# Editing a minibinder against a DUF4397 protein

A glutamate on the target, paired with one binder arginine and pressed against another, marks the site considered here. The target is a DUF4397 domain-containing protein from Ectobacillus, and its partner is a 64-residue helical minibinder.

Target sequence: MYRSATPAKVRVLHAFPKYPVYDIHVNHQPVLQKLALKQCSETFSLPPGQYRFDVMEGVKTALSAIIPIRSGMSYLLIITGKSTPRILQYTEDTFLPFGQAKIRLGHFSSDAPPIDLFLKTGEPLFSSVAFTELTAYLQVSPGVADFEIRASESEKPLLTSPRLHIEANRVYTFYTVDFLSKMELLYITN

Starting binder: NEDDDEILTFEERLQGLKAVGFELDESLPPNDLRKAMRKAEKKYRKDPELRRQRREFIKRRRAQ

Predicted starting complex, target first:
Amino acid sequence: MYRSATPAKVRVLHAFPKYPVYDIHVNHQPVLQKLALKQCSETFSLPPGQYRFDVMEGVKTALSAIIPIRSGMSYLLIITGKSTPRILQYTEDTFLPFGQAKIRLGHFSSDAPPIDLFLKTGEPLFSSVAFTELTAYLQVSPGVADFEIRASESEKPLLTSPRLHIEANRVYTFYTVDFLSKMELLYITN
Amino acid sequence: NEDDDEILTFEERLQGLKAVGFELDESLPPNDLRKAMRKAEKKYRKDPELRRQRREFIKRRRAQ
Repeated sequence: MYRSATPAKVRVLHAFPKYPVYDIHVNHQPVLQKLALKQCSETFSLPPGQYRFDVMEGVKTALSAIIPIRSGMSYLLIITGKSTPRILQYTEDTFLPFGQAKIRLGHFSSDAPPIDLFLKTGEPLFSSVAFTELTAYLQVSPGVADFEIRASESEKPLLTSPRLHIEANRVYTFYTVDFLSKMELLYITN
Repeated sequence: NEDDDEILTFEERLQGLKAVGFELDESLPPNDLRKAMRKAEKKYRKDPELRRQRREFIKRRRAQ
């Protein structure tokens, strides 16, 4: 006995600062248009399978990759890189903790050193997160959070986030993006 | 060639370090494991032969 496979959910984050906007084609079909730097797309569904993703600069293909998509998974695809763009495939955990929140940190600033994420009160949440790393989730209580990013080795403060209200039953992916001189800490939620 | 824009997954970084002789305790809390891997990577990056060996290991693993 068998049953139909559950579609996967996919969204795409543009984190490659050398180009301002991309279109995304999947198996030669336009799926996302005008995906701007720092922007994460809306979620779309794909049946399980192997998919050719083309990242487009207008009519020109900037990169192509074969992305395996498994049944029932939720994926975050991140366009990033150093000199040339790449698509990196990460999973999202769509399960919401009752009464709690989950946070994680991604580092997509290609010329920045490894980073730590601290609370303003001095508590380190994530340490030694290198370019292209996306941490596991950390369960946290809802509440007001002020974050600071520091360079891991020098402990030099690199940036602070605006004050954020972490909501119960919500999952956060915080990420650094852009070249170090213009680096920002942004987030997406479920 | 991948050398200019080589991006390794966490698992590839971990296994590559182990393949060139570093012992890493995978049972450490995540922050501590990342710190240990960073420390090992700094050591091997000063050794051209270890860098070559790790690169060859990753290349073979990806070809499988």

At the outset, binder Arg13 forms a salt bridge with that glutamate, Glu133. From the binder's second helix, Asn31 and Arg34 hydrogen-bond to the backbone of a target strand, while Arg38 and Lys42 reach target Pro114 and Glu153, respectively. The binder's N-terminal loop lies against target Ser83, Arg86 and Thr132.

All structures and effects described here come from computation, with no experimental measurement. Each step edits the template, meaning the best design so far.

## 1. p.Tyr44Leu

The edit p.Tyr44Leu ranks better and enters the template. Position 44, in the second helix, makes no lasting contact with the target as either tyrosine or leucine, so the interface does not explain the gain.

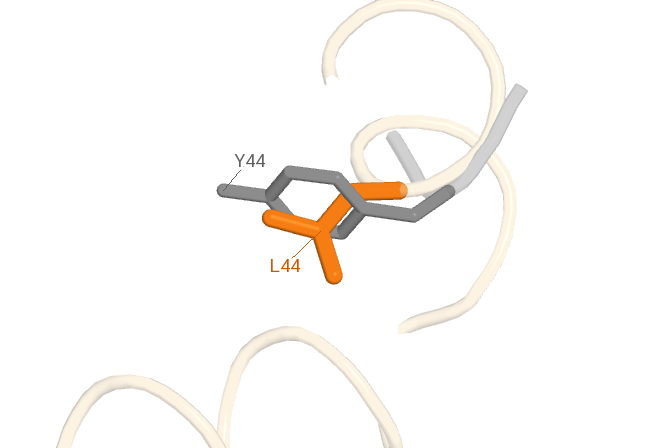
Close-up of p.Tyr44Leu, with the old side chain gray and the new one orange; target residues, blue in other close-ups, are too distant to appear. Dashes in these pictures mark polar contacts in a single prediction; only those that persist from model to model count as bonds in the text.

## 2. p.Arg34Met

Introducing p.Arg34Met is predicted to destabilize the complex greatly. Arg34 hydrogen-bonds to the backbone of target Ser127, lies against Ser128, Val129 and Glu133, and pairs with the charge of Glu133. With methionine, the binder has no reliable placement. Methionine is long but lacks the charged, hydrogen-donating tip, which suggests that packing alone is insufficient here. Arginine stays.

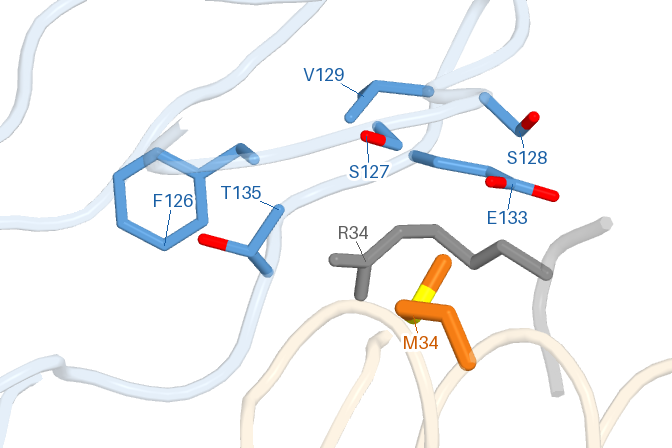
The p.Arg34Met edit beside target Ser127, Ser128, Val129 and Glu133.

## 3. p.Arg38Tyr

The change p.Arg38Tyr is computed to be highly favorable and is carried forward. In the template, arginine rests on target Pro114 and forms a salt bridge with Glu153. Tyrosine packs against both and hydrogen-bonds to Glu153. Aromatic rings often stack well on proline, so a flat ring probably suits this surface better than a flexible chain.

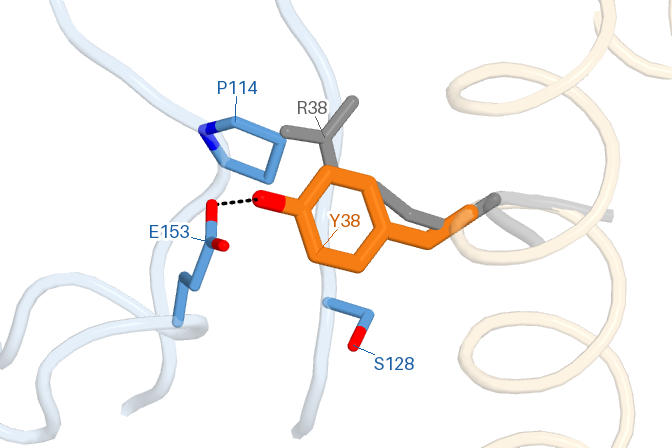
Target Pro114, Ser128 and Glu153 around p.Arg38Tyr.

## 4. p.Thr9Pro + p.Ala36Ser + p.Lys42Ile

Together, p.Thr9Pro + p.Ala36Ser + p.Lys42Ile rank far worse and are dropped. Binder positions 9 and 36 have no persistent target contact before or after. Ile42 only grazes target Glu153, where lysine makes a salt bridge. Binder Tyr38 gains contact with target Ser152, but binder Asp5 loses its packing on Ser83 and its bond to that residue's backbone. The loss cannot be assigned to any one edit.

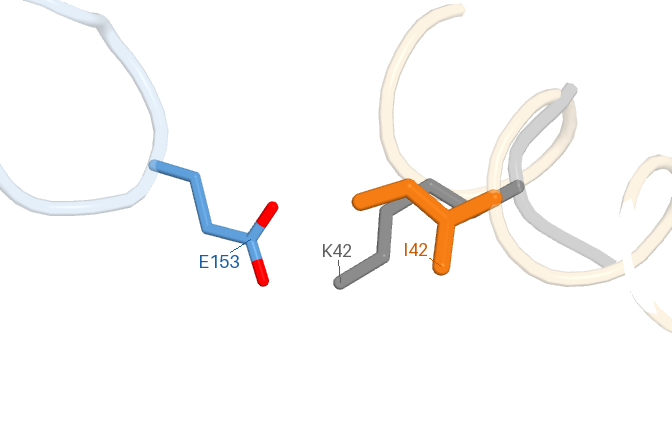
The p.Lys42Ile edit next to target Glu153.

## 5. p.Tyr38His

The edit p.Tyr38His is predicted to be harmless, ranking about level with the template, which retains tyrosine. Histidine keeps the packing on target Pro114 but gives up the contacts with Glu153. This suggests that a ring against the proline matters more than the hydrogen bond.

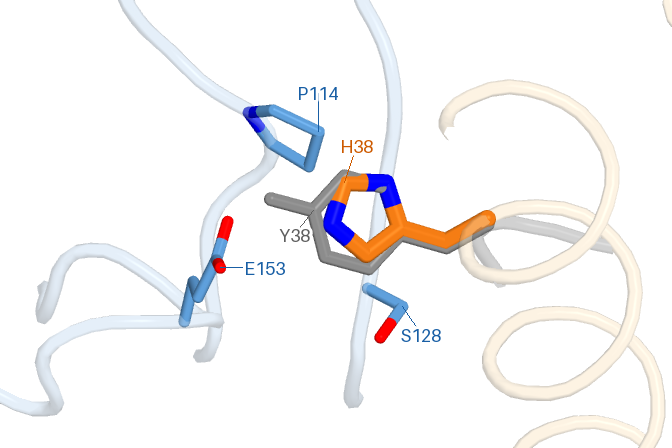
View of p.Tyr38His with target Pro114, Ser128 and Glu153.

## 6. p.Lys42Pro

With p.Lys42Pro, the complex is predicted to be strongly destabilized, and the template stands. The salt bridge and packing with target Glu153 disappear. Elsewhere, binder Leu8 gains a backbone hydrogen bond to target Thr132, and binder Asp5 stops packing against Ser83. Proline lacks the amide hydrogen that a helix uses, so distortion of the second helix is a plausible cause.

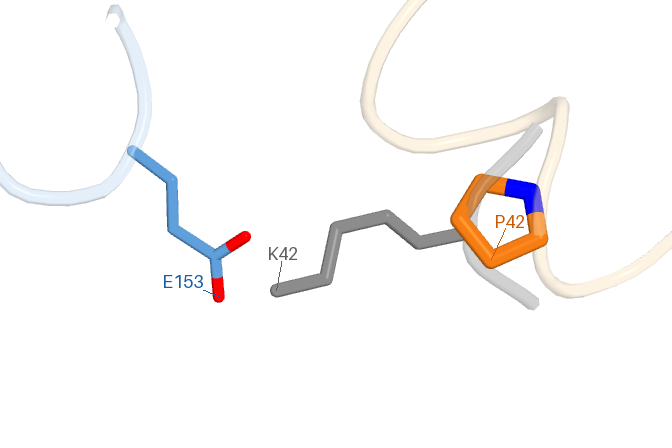
The p.Lys42Pro edit and target Glu153.

## 7. p.Arg13Phe + p.Leu28Asp + p.Asn31Ser

The combination p.Arg13Phe + p.Leu28Asp + p.Asn31Ser is computed to be very unfavorable and is discarded. No dependable binding arrangement emerges. Phenylalanine cannot reproduce the salt bridge from Arg13 to target Glu133, and serine may be too short to replace the bonds from Asn31 to the backbone of target Leu125 and Ser127. Binder Leu28, in a loop, has no steady contact to lose. The individual effects remain unresolved.

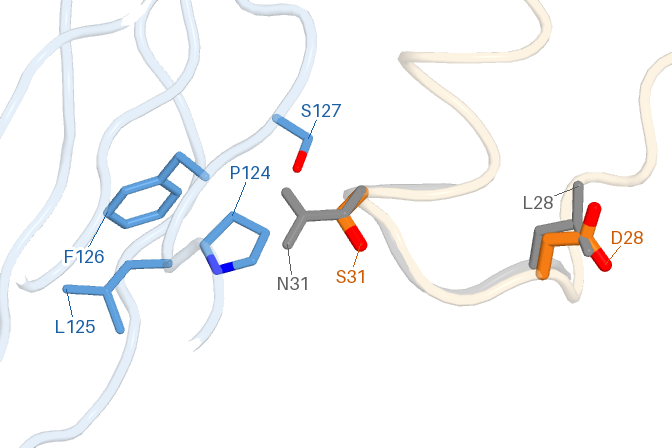
Superimposed designs showing p.Asn31Ser and p.Leu28Asp near target Leu125, Phe126 and Ser127.

## 8. p.Phe10Ala

Shortening a side chain in the first helix, p.Phe10Ala is predicted to be harmful. Phe10 packs against target Glu133, which alanine hardly reaches. The binder's N-terminal loop also trades contacts, gaining some with target Gly81, Lys82 and Thr132 and losing some with Ser83 and Thr84. The ring's bulk seems to help seat this region, and it is retained.

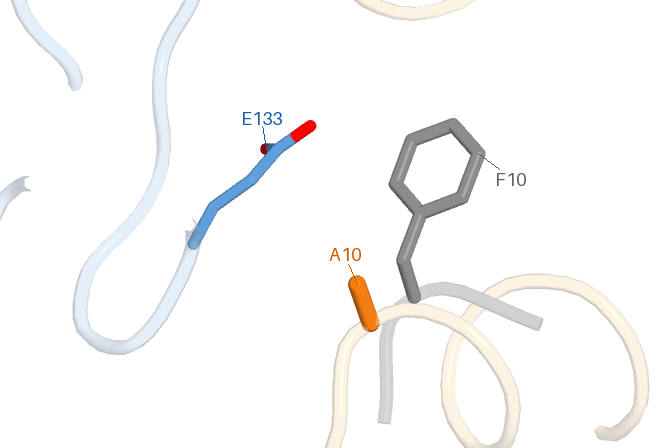
Target Glu133 beside p.Phe10Ala.

## 9. p.Asp4Glu + p.Arg13Met + p.Lys42Val

The variant p.Asp4Glu + p.Arg13Met + p.Lys42Val ranks much worse and is set aside. The binder docks differently, with Met13 against target Gln100 and Ser141, Glu4 brushing Val144, and Val42 without a steady partner. The backbone bond from Asp4 to target Lys82 is gone, as are the edited residues' salt bridges to Glu133 and Glu153. Their combined loss may release the original orientation.

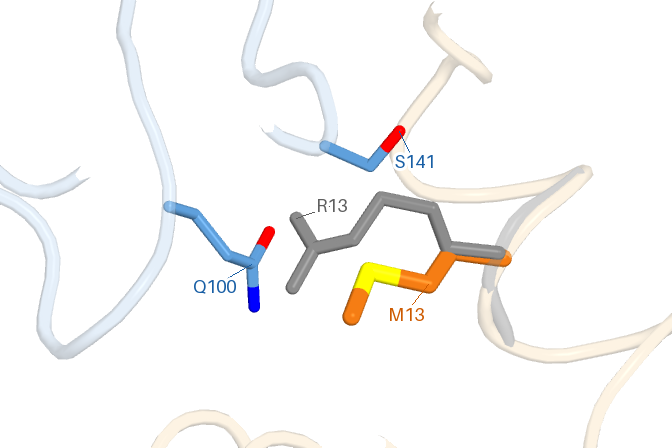
Superimposed designs showing p.Arg13Met with target Gln100 and Ser141.

## 10. p.Asn31Ser

On its own, p.Asn31Ser is predicted to be very harmful, so asparagine remains. Asn31 bonds to the backbone of target Leu125 and Ser127 and packs against Phe126 and Ser127. Serine merely skims the latter two, and binder Lys35 also loses contact with Ser127. An amide can donate and accept hydrogen bonds at separate atoms, which likely matches this strand in a way a short hydroxyl cannot.

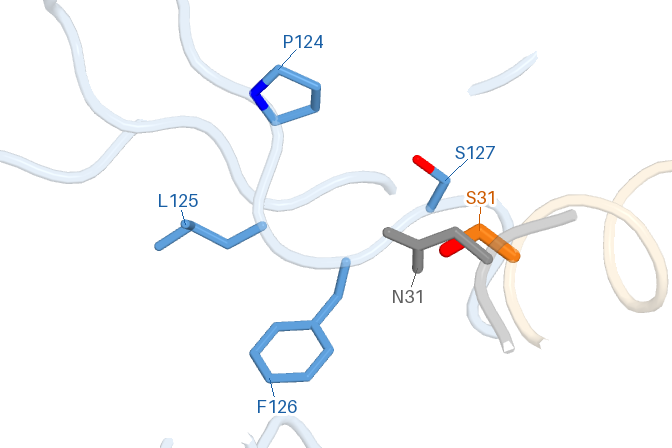
The p.Asn31Ser edit alongside target Pro124 through Ser127.

## 11. p.Leu8Gln + p.Asn31Asp + p.Lys35Leu

Applying p.Leu8Gln + p.Asn31Asp + p.Lys35Leu is predicted to destabilize the complex severely, leaving the template unchanged. The variant cannot be placed with confidence. In the template, Leu8 lightly touches target Thr132, and Lys35 rests on Ser127. Aspartate keeps the shape of Asn31 but cannot donate a side-chain hydrogen bond to the strand. That is a likely contributor, although the other edits may share the cost.

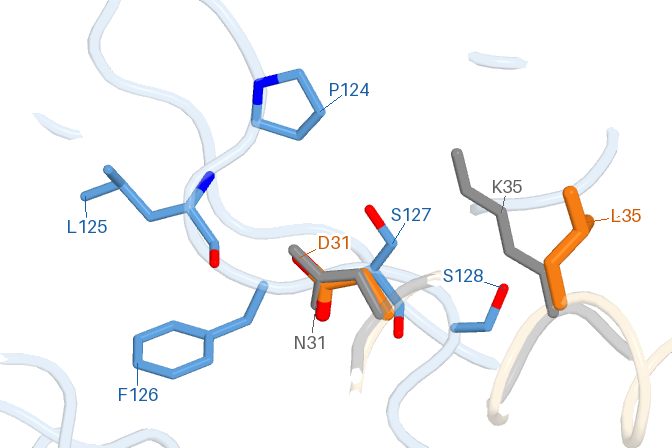
An overlay of p.Asn31Asp and p.Lys35Leu near target Pro124 through Ser128.

## 12. p.Lys42Ile + p.Arg45Glu + p.Ile58Val

The set p.Lys42Ile + p.Arg45Glu + p.Ile58Val is computed to be favorable, and all three edits join the template. As in step 4, Ile42 gives up the salt bridge to target Glu153 while binder Tyr38 gains contact with Ser152. Binder Ile7 loses its packing on target Leu88. Positions 45 and 58, in the second and third helices, make no sustained target contact. The Lys42 bridge is therefore dispensable in this setting, but the contacts do not clearly explain the improvement.

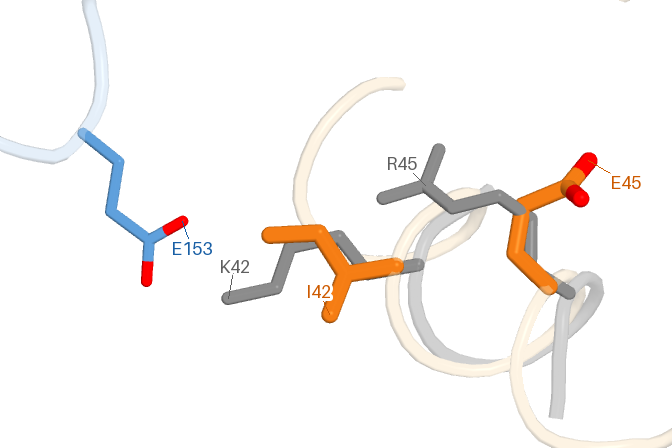
The p.Lys42Ile and p.Arg45Glu edits with target Glu153.

## 13. p.Arg34Tyr + p.Tyr38Asn + p.Ile42Asn

With p.Arg34Tyr + p.Tyr38Asn + p.Ile42Asn, the design ranks far worse and is not kept. Its position on the target becomes uncertain. It lacks both the arginine linking target Ser127 and Glu133 and the ring against Pro114, whereas Ile42 has little contact to surrender. Step 2 suggests that losing Arg34 could be enough.

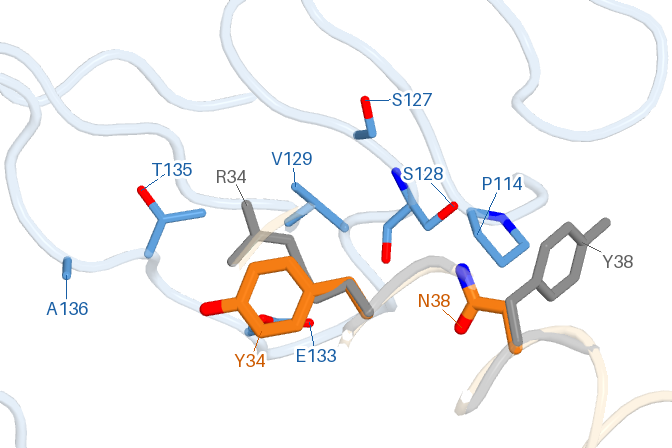
An overlay of p.Arg34Tyr and p.Tyr38Asn among target Pro114, Ser127, Val129 and Glu133.

## 14. p.Asp5Tyr + p.Phe10Lys + p.Tyr38Asn

Combining p.Asp5Tyr + p.Phe10Lys + p.Tyr38Asn is computed to be strongly unfavorable, and the template holds. No convincing docked structure results. In the template, Asp5 hydrogen-bonds to target Ser83 and Thr84 and forms a salt bridge with Arg86. The variant removes that carboxylate along with the rings against Glu133 and Pro114, so the damage may arise in several places.

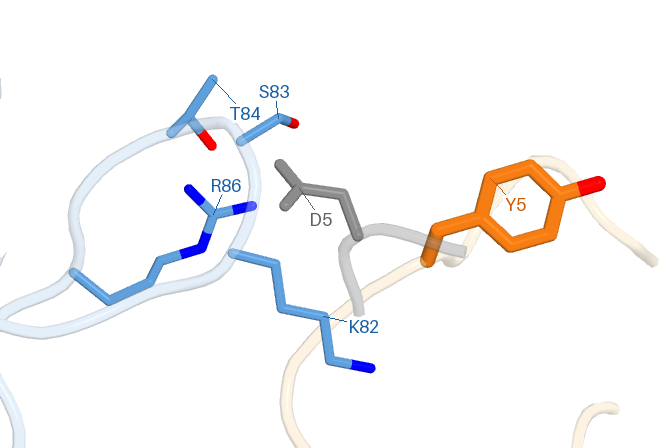
Superimposed designs showing p.Asp5Tyr by target Lys82, Ser83, Thr84 and Arg86.

## 15. p.Asp5Leu

The single edit p.Asp5Leu is predicted to be harmful and is rejected. Leucine keeps none of aspartate's contacts with target Ser83, Thr84 and Arg86, and binder Asp4 loses its backbone bond to Lys82. Binder Glu6 picks up contacts with target Lys82 and Ser83, perhaps compensating in part. This polar, positively charged patch appears to prefer a carboxylate.

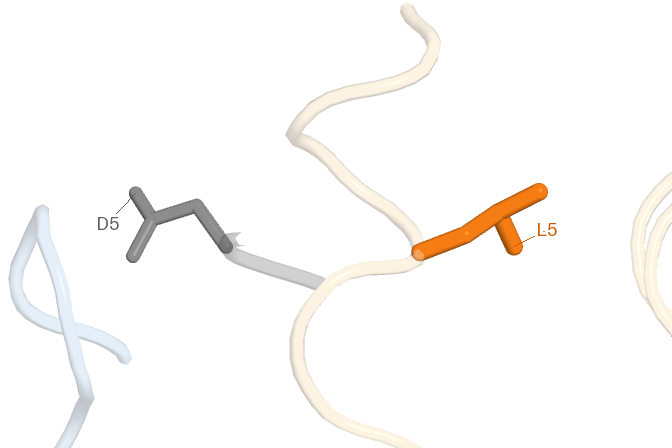
Superimposed designs showing p.Asp5Leu, with no target residue near enough to draw.

## 16. p.Glu45Arg

The reversion p.Glu45Arg ranks worse, so glutamate stays. This isolates one edit from step 12 and supports a contribution from Glu45. Neither side chain contacts the target steadily, so the cause is unclear; charge balance within the binder's basic second helix is one possibility.

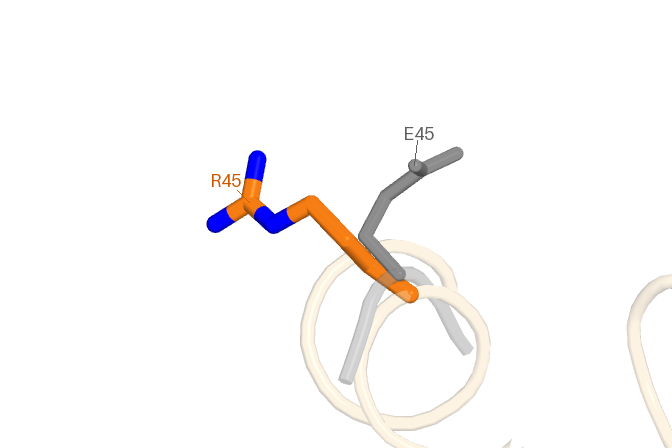
The p.Glu45Arg edit, with no target residue within drawing range.

## The resulting design and the target's preferences

The best design is the template from step 12, carrying p.Arg38Tyr + p.Lys42Ile + p.Tyr44Leu + p.Arg45Glu + p.Ile58Val. It ranks far better than the start, and its interface is predicted with confidence.

Final binder: NEDDDEILTFEERLQGLKAVGFELDESLPPNDLRKAMYKAEIKLEKDPELRRQRREFVKRRRAQ

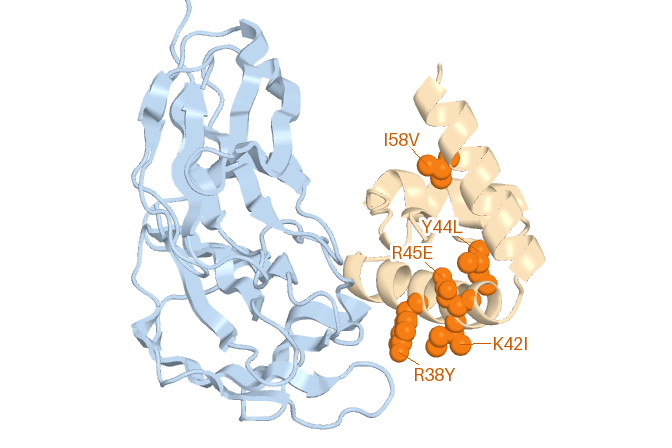
The whole final complex, with the target pale blue, the binder pale orange and side chains that differ from the start as orange spheres.

The predictions favor a helix that presents an amide at binder position 31 and an arginine at 34 to the target strand from Leu125 to Val129. At position 38 they favor a ring against target Pro114, with tyrosine and histidine about equal. Target Glu133 is best met by the bulk of Phe10 and the charges of Arg34 and Arg13, though Arg13 is never edited alone. Aspartate at position 5 suits target Ser83, Thr84 and Arg86. Away from the interface, binder Leu44 and Glu45 are preferred.

The same predictions advise against shortening Asn31 or Phe10, replacing Arg34 or Asp5 with a hydrophobic side chain, and placing proline at position 42.